Engineer: Which surface does the binder cover? The target is mouse Absent in melanoma 2, with this sequence: MESEYREMLLLTGLDHITEEELKRFKYFALTEFQIARSTLDVADRTELADHLIQSAGAACAVTKAINIFQKLNYMHIANALEEKKKEASEETDGGRTGSHQRRFTERSTCCHGAESYKSL

The starting design is a 90-residue minibinder: NMSAKEHIDRAIRFFKRRLKEIKKKGKYSKRERRKRLDVLKLLLKGYEKSIDQEIRELRKRDRRKARRLERRMKREFRKIERKIDRLERQ

The predicted pose of the binder on its target:
């Protein structure tokens, strides 16, 4: 559900950074998302979460946000979001039925970053 | 970059502030309080994972200090976890 992912982005992520850190997050969002600079500059945290989801889709927006938090070295947030994303995926998929190795990341719908281990 | 000791200290202050805010009478409904406490559990796990990585790196250079900091983190984070659990039962 988009509302669950929006809540995740806010309650687990964006609400835990300062205004100064939010400016840095927005800077990296320009390269990760297709959102106009003017739109990002004026967005509050709630509006920002909506823009991220509208731009990339709910699951991919969370994956990209995790990448941004990792780049900014806010690892406690990135780790918490990764865990929450895992819980949401398990509920959607009817549980943890993955029969292949977890070393390989399978975020097949999100186009960058989290998926591309083979091309390195 | 922040030393592992400073990272532990920052985490303790972070949870102290967040728990004080959640405890304020009338600020959050029961449902909202529960959601925020669940988030704090996730953040505690996130801090632990990150600091564990830093302690692993420190162990290569100073095994005694790494052991001391790991024990401190476990003790303090267990206190925080128990506070969260108590608030969930209220």
């Amino acid at each position: 559900m988009e509302s669950e992912y929006r809540e995740m982005l806010l309650l687990t992520g964006l609400d835990h950074i300062t205004e100064e850190e939010l400016k840095r997050f927005k800077y990296f969002a320009l390269t990760e998302f297709q959102i106009a600079r003017s739109t990002l500059d004026v967005a509050d945290r709630t509006e920002l979460a909506d823009h991220l989801i509208q731009s990339a889709g709910a699951a991919c927006a969370v994956t990209k946000a995790i990448n941004i938090f990792q780049k900014l070295n806010y690892m406690h947030i990135a780790n918490a979001l990764e865990e929450k994303k895992k819980e949401a995926s398990e509920e959607t998929d009817g549980g943890r039925t993955g029969s292949h190795q977890r070393r390989f990341t399978e975020r097949s719908t999100c186009c960058h970053g989290a998926e591309s281990y083979k091309s390195l | 970059n922040m030393s592992a000791k400073e990272h532990i200290d920052r985490a303790i202050r972070f949870f102290k502030r967040r728990l004080k805010e959640i405890k304020k009478k009338g600020k959050y409904s029961k449902r909202e309080r529960r959601k925020r406490l669940d988030v704090l559990k996730l953040l505690l796990k996130g801090y632990e994972k990150s600091i564990d990585q830093e302690i692993r790196e420190l162990r290569k250079r100073d095994r005694r200090k790494a052991r001391r900091l790991e024990r401190r983190m476990k003790r303090e984070f267990r206190k925080i976890e128990r506070k969260i659990d108590r608030l969930e039962r209220q």

Analyst: It covers a helical patch, with the target's Glu7, Leu11, Thr12 and His16 on one side and its stretch from Met75 to Glu87 on the other. All structures and binding verdicts here come from computation, not measurement.

Engineer: Each step alters the incumbent, the best binder so far. What does p.Leu43Phe do?

Analyst: It is predicted to be strongly deleterious. Leu43, on the binder's second helix, nestles among the target's His16, His76, Ile77 and Ala80. With phenylalanine, no reliable bound arrangement emerges, suggesting that the larger, rigid ring fits this space poorly.

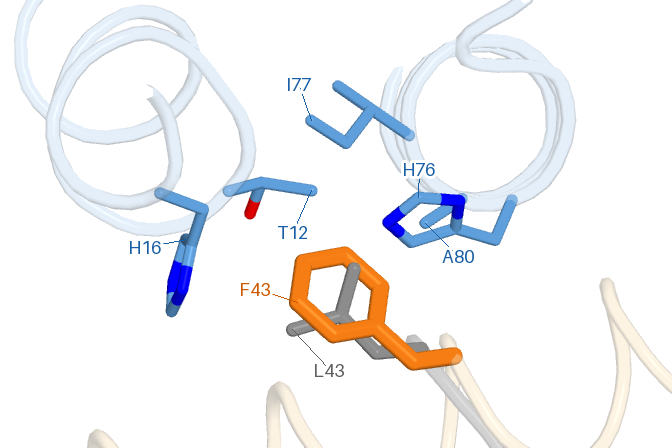
The binder's p.Leu43Phe is shown with the old side chain gray, the new one orange, and target residues, including His16, His76 and Ile77, blue. Dashes in these pictures mark polar contacts in a single prediction; the description keeps to bonds found in a majority of the models.

Engineer: And p.Leu43Phe together with p.Arg10Asn, p.Phe14Pro and p.Arg18Asn?

Analyst: Computed binding falls sharply, and the binder's placement is uncertain. On its first helix, Arg10 originally forms a salt bridge with the target's Glu21, while Phe14 touches the target's His16 and Arg18 hydrogen-bonds to it. Proline could distort that helix, but p.Leu43Phe is already damaging alone.

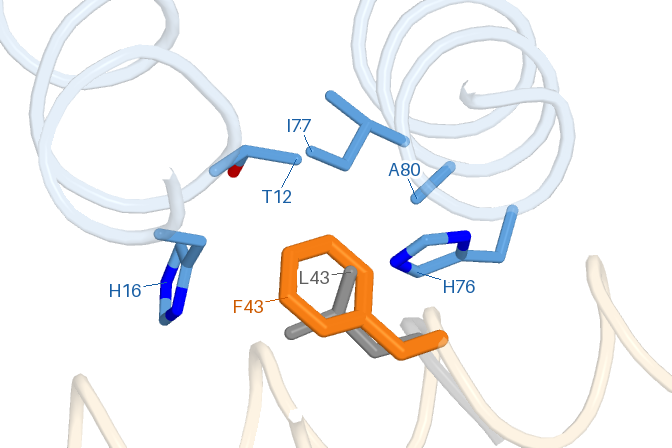
This view shows p.Leu43Phe near the target's His16, His76, Ile77 and Ala80.

Engineer: What about p.Phe14His, p.Arg18Leu, p.Val39Asp and p.Gly46Phe?

Analyst: The set is predicted to be very deleterious, leaving no dependable complex. The binder's Val39 rests on the target's Leu11, an unfavorable neighbor for a charge, and its Gly46 lies close enough to the target's Asn79 for a backbone hydrogen bond. Charge, crowding or altered contacts with the target's His16 could each contribute.

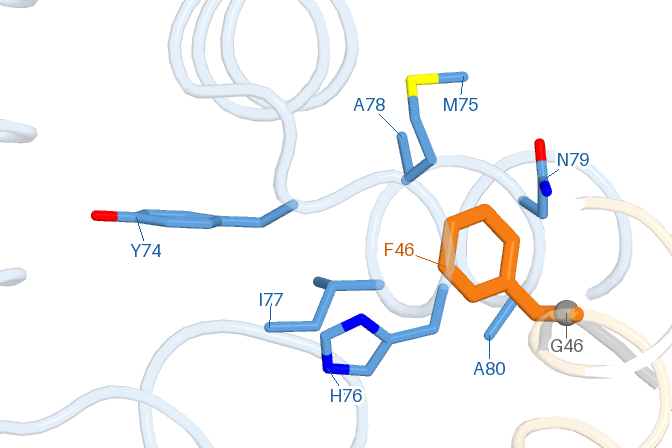
The p.Gly46Phe variant is overlaid on the earlier design's pose, near the target's His76, Asn79 and Ala80.

Engineer: Suppose we combine p.Lys35Ser, p.Val39Thr, p.Tyr47Phe and p.Lys49Arg.

Analyst: Computed binding goes far down, with no trustworthy docking. In the incumbent, Lys35, Val39, Tyr47 and Lys49 meet the target's Glu7, Leu11, His76 and Asn79, respectively. Serine cannot keep the Glu7 salt bridge, and threonine brings polarity to a greasy contact, though neither is isolated as the cause.

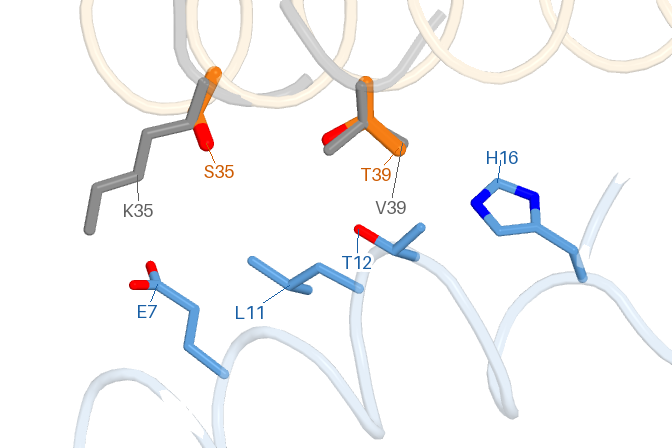
Here p.Val39Thr and p.Lys35Ser appear with the target's Glu7, Leu11, Thr12 and His16.

Engineer: How do p.Phe14Leu, p.Leu43Ala, p.Gly46Tyr and p.Ser50Ala fare?

Analyst: Together they are predicted to be highly deleterious, and the complex is poorly defined. Alanine may leave a cavity where the binder's Leu43 sits, while tyrosine may crowd the target's Asn79. The binder also loses its ring beside the target's His16; its Ser50 only grazes the target's Met75 and Asn79 to begin with.

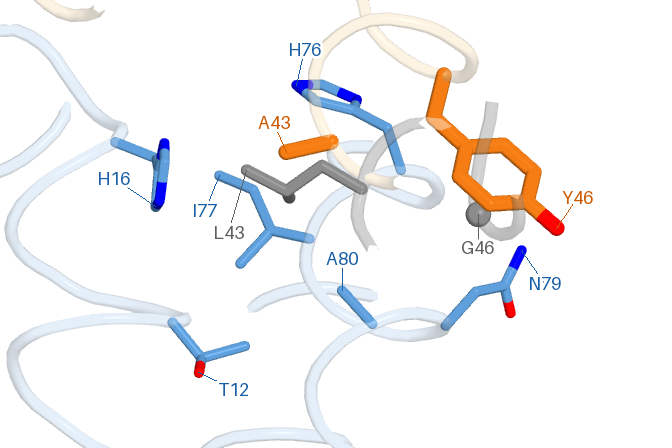
The substitutions p.Leu43Ala and p.Gly46Tyr are drawn near the target's His16, His76 and Asn79.

Engineer: What happens with p.Arg36Tyr alone?

Analyst: Computed binding drops steeply, and no credible pose remains. Arg36, on the binder's second helix, merely brushes the target's Leu11, so its contacts don't explain so large an effect.

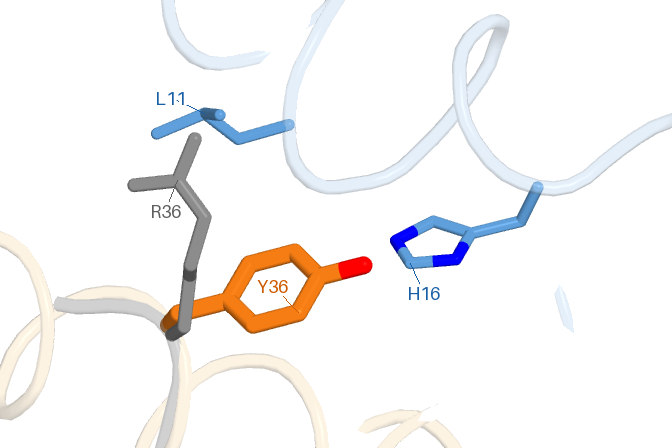
This close-up shows p.Arg36Tyr with the target's Leu11 and His16.

Engineer: And p.Ile55Leu, farther along that helix?

Analyst: It is predicted to be neutral, so the incumbent stays. Neither of these similar hydrophobic side chains makes lasting contact with the target.

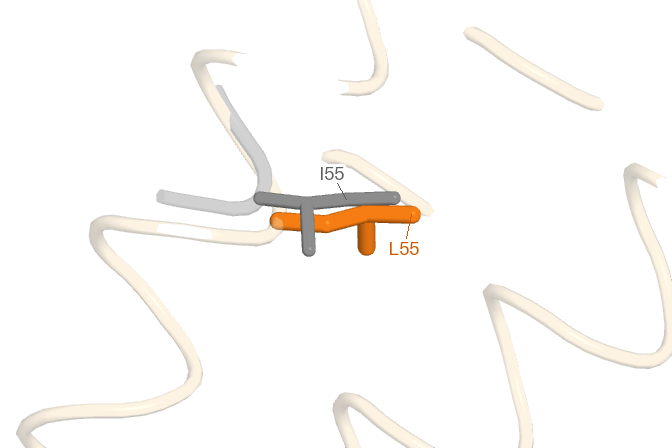
The view of p.Ile55Leu has no target residue near enough to draw.

Engineer: What of p.Arg10Val, p.Arg36Leu, p.Leu42Ile and p.Gly46Asn?

Analyst: Computed binding goes down heavily, without a convincing bound structure. The binder's Leu42 normally lies against the target's Ala80, Glu83 and Lys84, and isoleucine's earlier branching could disturb that fit. But both arginines also go and Gly46 gains a side chain, so the cause is unresolved.

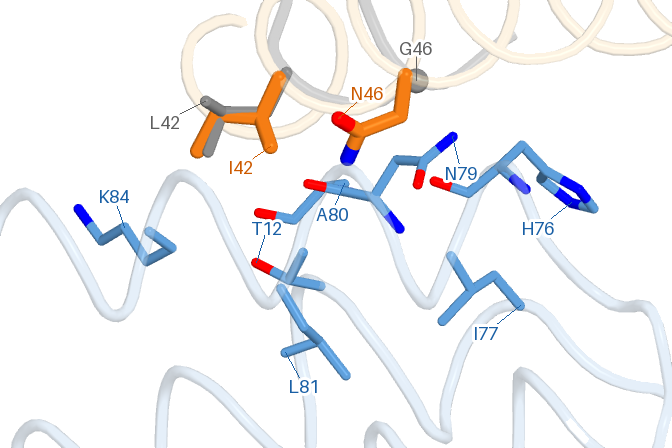
The variant with p.Leu42Ile and p.Gly46Asn is overlaid on the earlier design's pose, near the target's Asn79, Ala80 and Lys84.

Engineer: What does p.Tyr47Thr do?

Analyst: The substitution is predicted to be severely deleterious. The binder's Tyr47 leans on the target's His76, and with threonine the binder finds no well-supported position. A short, branched side chain probably cannot replace the ring's broad contact.

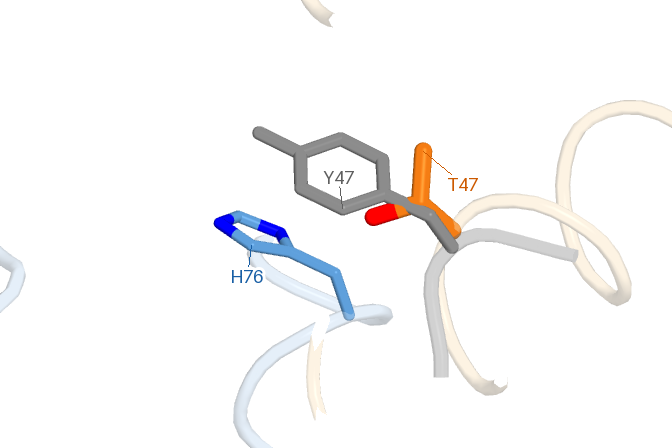
Here p.Tyr47Thr is shown beside the target's His76.

Engineer: And p.Lys45Tyr?

Analyst: Computed binding goes up, and this becomes the incumbent. Lys45, on the binder's second helix, has no persistent partner, whereas tyrosine lies against the target's Glu83. That added contact may account for the gain.

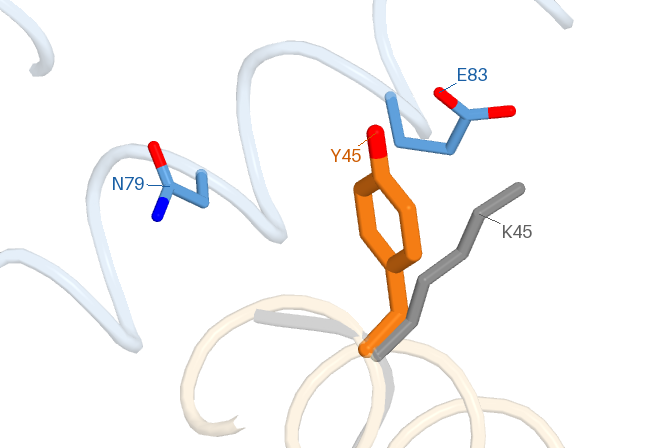
This view shows p.Lys45Tyr with the target's Asn79 and Glu83.

Engineer: How about p.Ser3Thr?

Analyst: Computed binding is essentially unchanged, and the substitution is not kept. This position is in a loop near the binder's amino terminus, and neither residue engages the target.

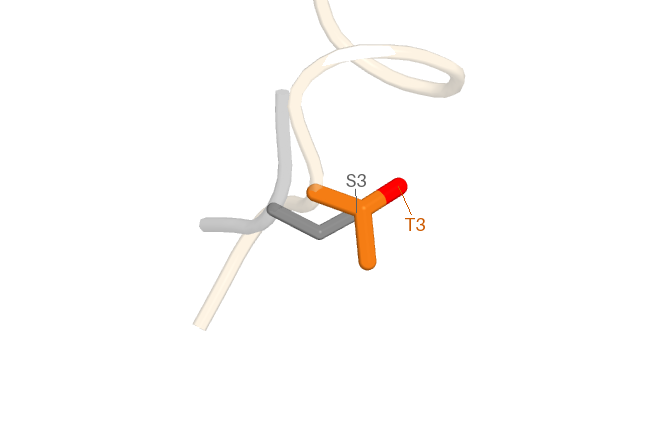
The substitution p.Ser3Thr appears with no target residue in drawing range.

Engineer: What comes of p.Phe14Met?

Analyst: It is predicted to be strongly deleterious. The binder's Phe14 presses on the target's His16, but methionine holds no stable contact. The binder's Val39 also loses the target's Thr12, and its Leu43 loses His76 and Ile77, although its Ser50 gains the target's Met75. The ring seems to help seat the neighboring helix too.

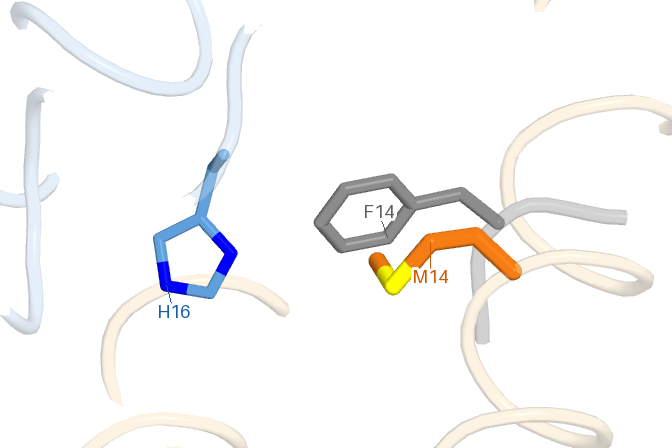
Here p.Phe14Met is drawn beside the target's His16.

Engineer: And p.Tyr47Phe by itself?

Analyst: That is predicted to be beneficial, and it joins Tyr45 in the incumbent. The binder's Tyr47 both touches and hydrogen-bonds to the target's His76; phenylalanine keeps only the ring contact. Given the threonine result, the ring appears to matter more than the hydroxyl, which may cost more to strip of water than its bond repays. The earlier combination evidently hides this benefit.

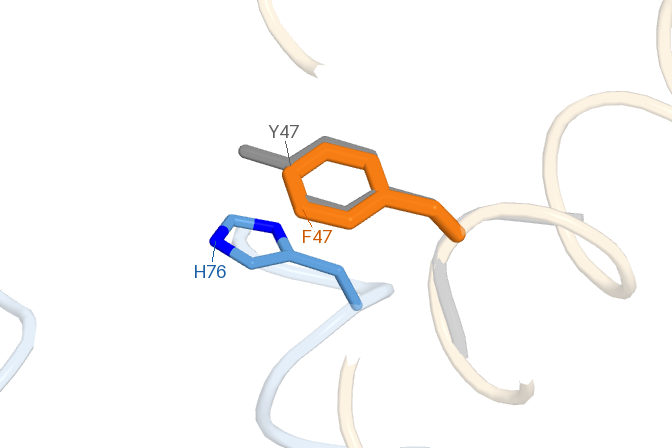
This close-up shows p.Tyr47Phe next to the target's His76.

Engineer: What about p.Ile22Leu, p.Lys35Arg, p.Gly46Tyr and p.Ser50Met?

Analyst: Computed binding plunges, and the pose becomes unreliable. The binder's Ile22 has no regular partner, and arginine keeps the charge that its Lys35 offers the target's Glu7. Tyrosine and methionine add bulk near the target's Asn79 and Met75. Crowding is plausible, since every variant replacing Gly46 fares badly, but each carries other substitutions.

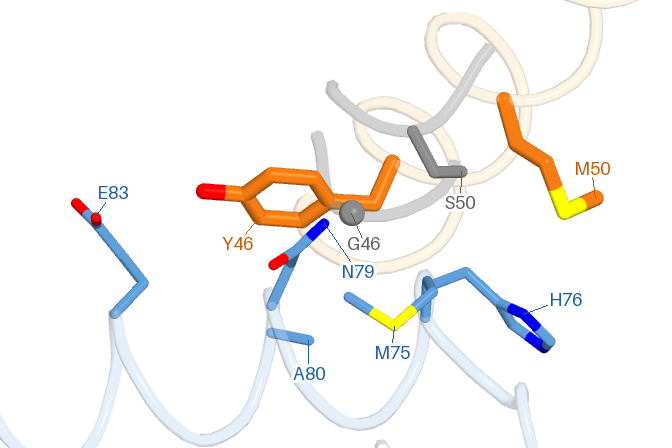
The substitutions p.Gly46Tyr and p.Ser50Met appear near the target's Met75, His76 and Asn79.

Engineer: And p.Leu19Tyr, p.Phe47His, p.Asp52Lys and p.Glu88Lys?

Analyst: This group is predicted to be markedly deleterious. The binder's His47 still meets the target's His76, and the other altered positions make no sustained target contact before or after. Yet the binder's Phe14, Val39 and Tyr45 lose the target's His76, His16 and Glu83, respectively. A more polar ring might loosen the fit, but so might the other changes.

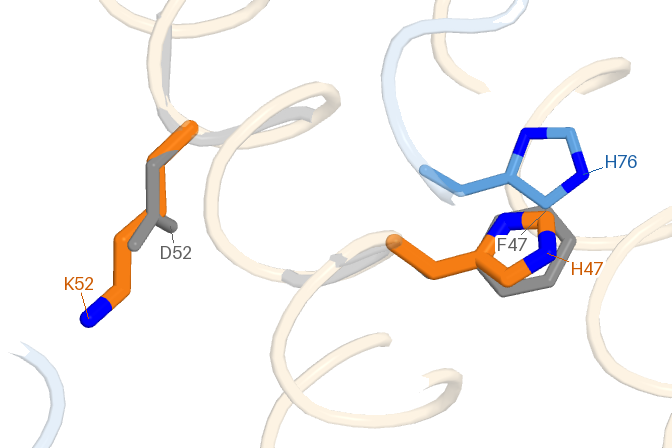
With the old binder overlaid on the new pose, p.Phe47His and p.Asp52Lys are shown along with the target's His76.

Engineer: How do p.Arg10Glu, p.Phe15Leu, p.Tyr45Arg and p.Glu88Lys fare?

Analyst: Computed binding rises, and all four enter the incumbent. Binder positions 10 and 15, on the first helix, and 88, on the third, lack stable target contacts before and after; Arg10's original salt bridge is already absent. Arg45 gives up tyrosine's contact with the target's Glu83, and the binder's Lys49 loses the target's Asn79. The contacts don't explain the gain, and no single substitution can claim it.

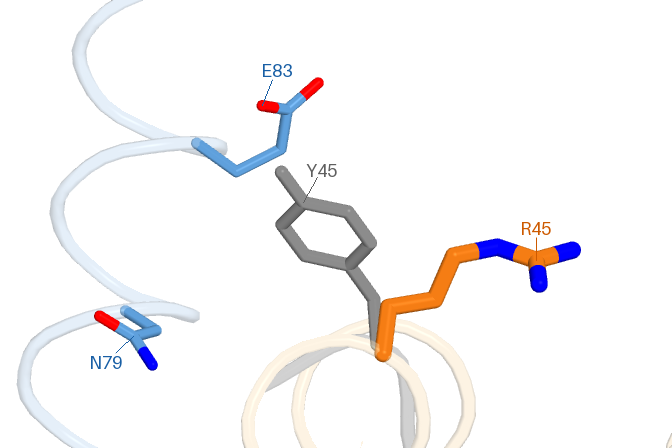
This view shows p.Tyr45Arg with the target's Asn79 and Glu83.

Engineer: What does p.Arg36Asn do?

Analyst: It is predicted to be very deleterious. The binder's faint touch on the target's Leu11 disappears, while its Arg18 gains packing against the target's His16. Those small shifts hardly explain the loss. With tyrosine also faring badly, arginine may contribute through its charge or by supporting the helix.

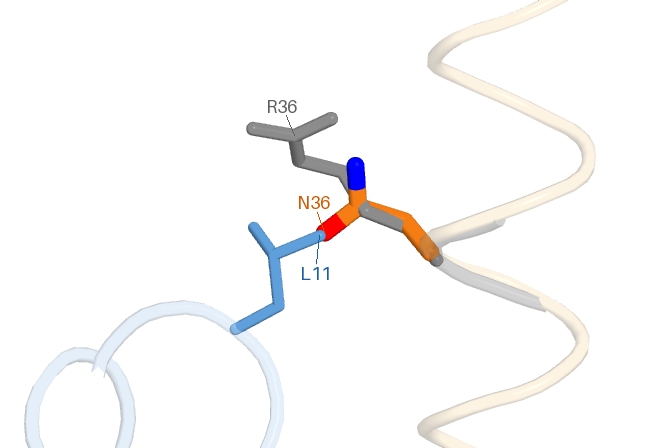
Here p.Arg36Asn is drawn near the target's Leu11.

Engineer: Which design comes out best overall?

Analyst: The incumbent, with a confidently modelled interface and computed binding far above the start. Relative to the starting design, it carries p.Arg10Glu, p.Phe15Leu, p.Lys45Arg, p.Tyr47Phe and p.Glu88Lys: NMSAKEHIDEAIRFLKRRLKEIKKKGKYSKRERRKRLDVLKLLLRGFEKSIDQEIRELRKRDRRKARRLERRMKREFRKIERKIDRLKRQ

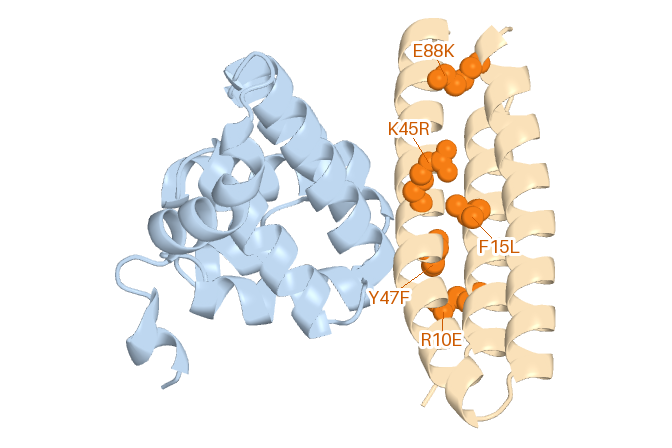
The whole final complex shows the target in pale blue, the binder in pale orange, and side chains that differ from the start as orange spheres.

Engineer: So what does this target want from a binder?

Analyst: The predictions favor a snug, largely nonpolar center on the binder: Leu43 among the target's His16, His76, Ile77 and Ala80, with Phe14 against both histidines and Phe47 against His76. Alongside, the binder's Val39 covers the target's Leu11 and Thr12, and its Leu42 covers Ala80, Glu83 and Lys84. Polar support comes from the binder's Lys35 pairing with the target's Glu7, Arg18 hydrogen-bonding to the target's His16, and the Gly46 backbone bonding to the target's Asn79. Position 45 allows more variety.

The clearest predicted warnings, from single substitutions, are against phenylalanine at binder position 43, methionine at 14, threonine at 47, and tyrosine or asparagine in place of Arg36. Bulk at 46 and polarity at 39 also look worth avoiding, though that evidence comes only from combinations.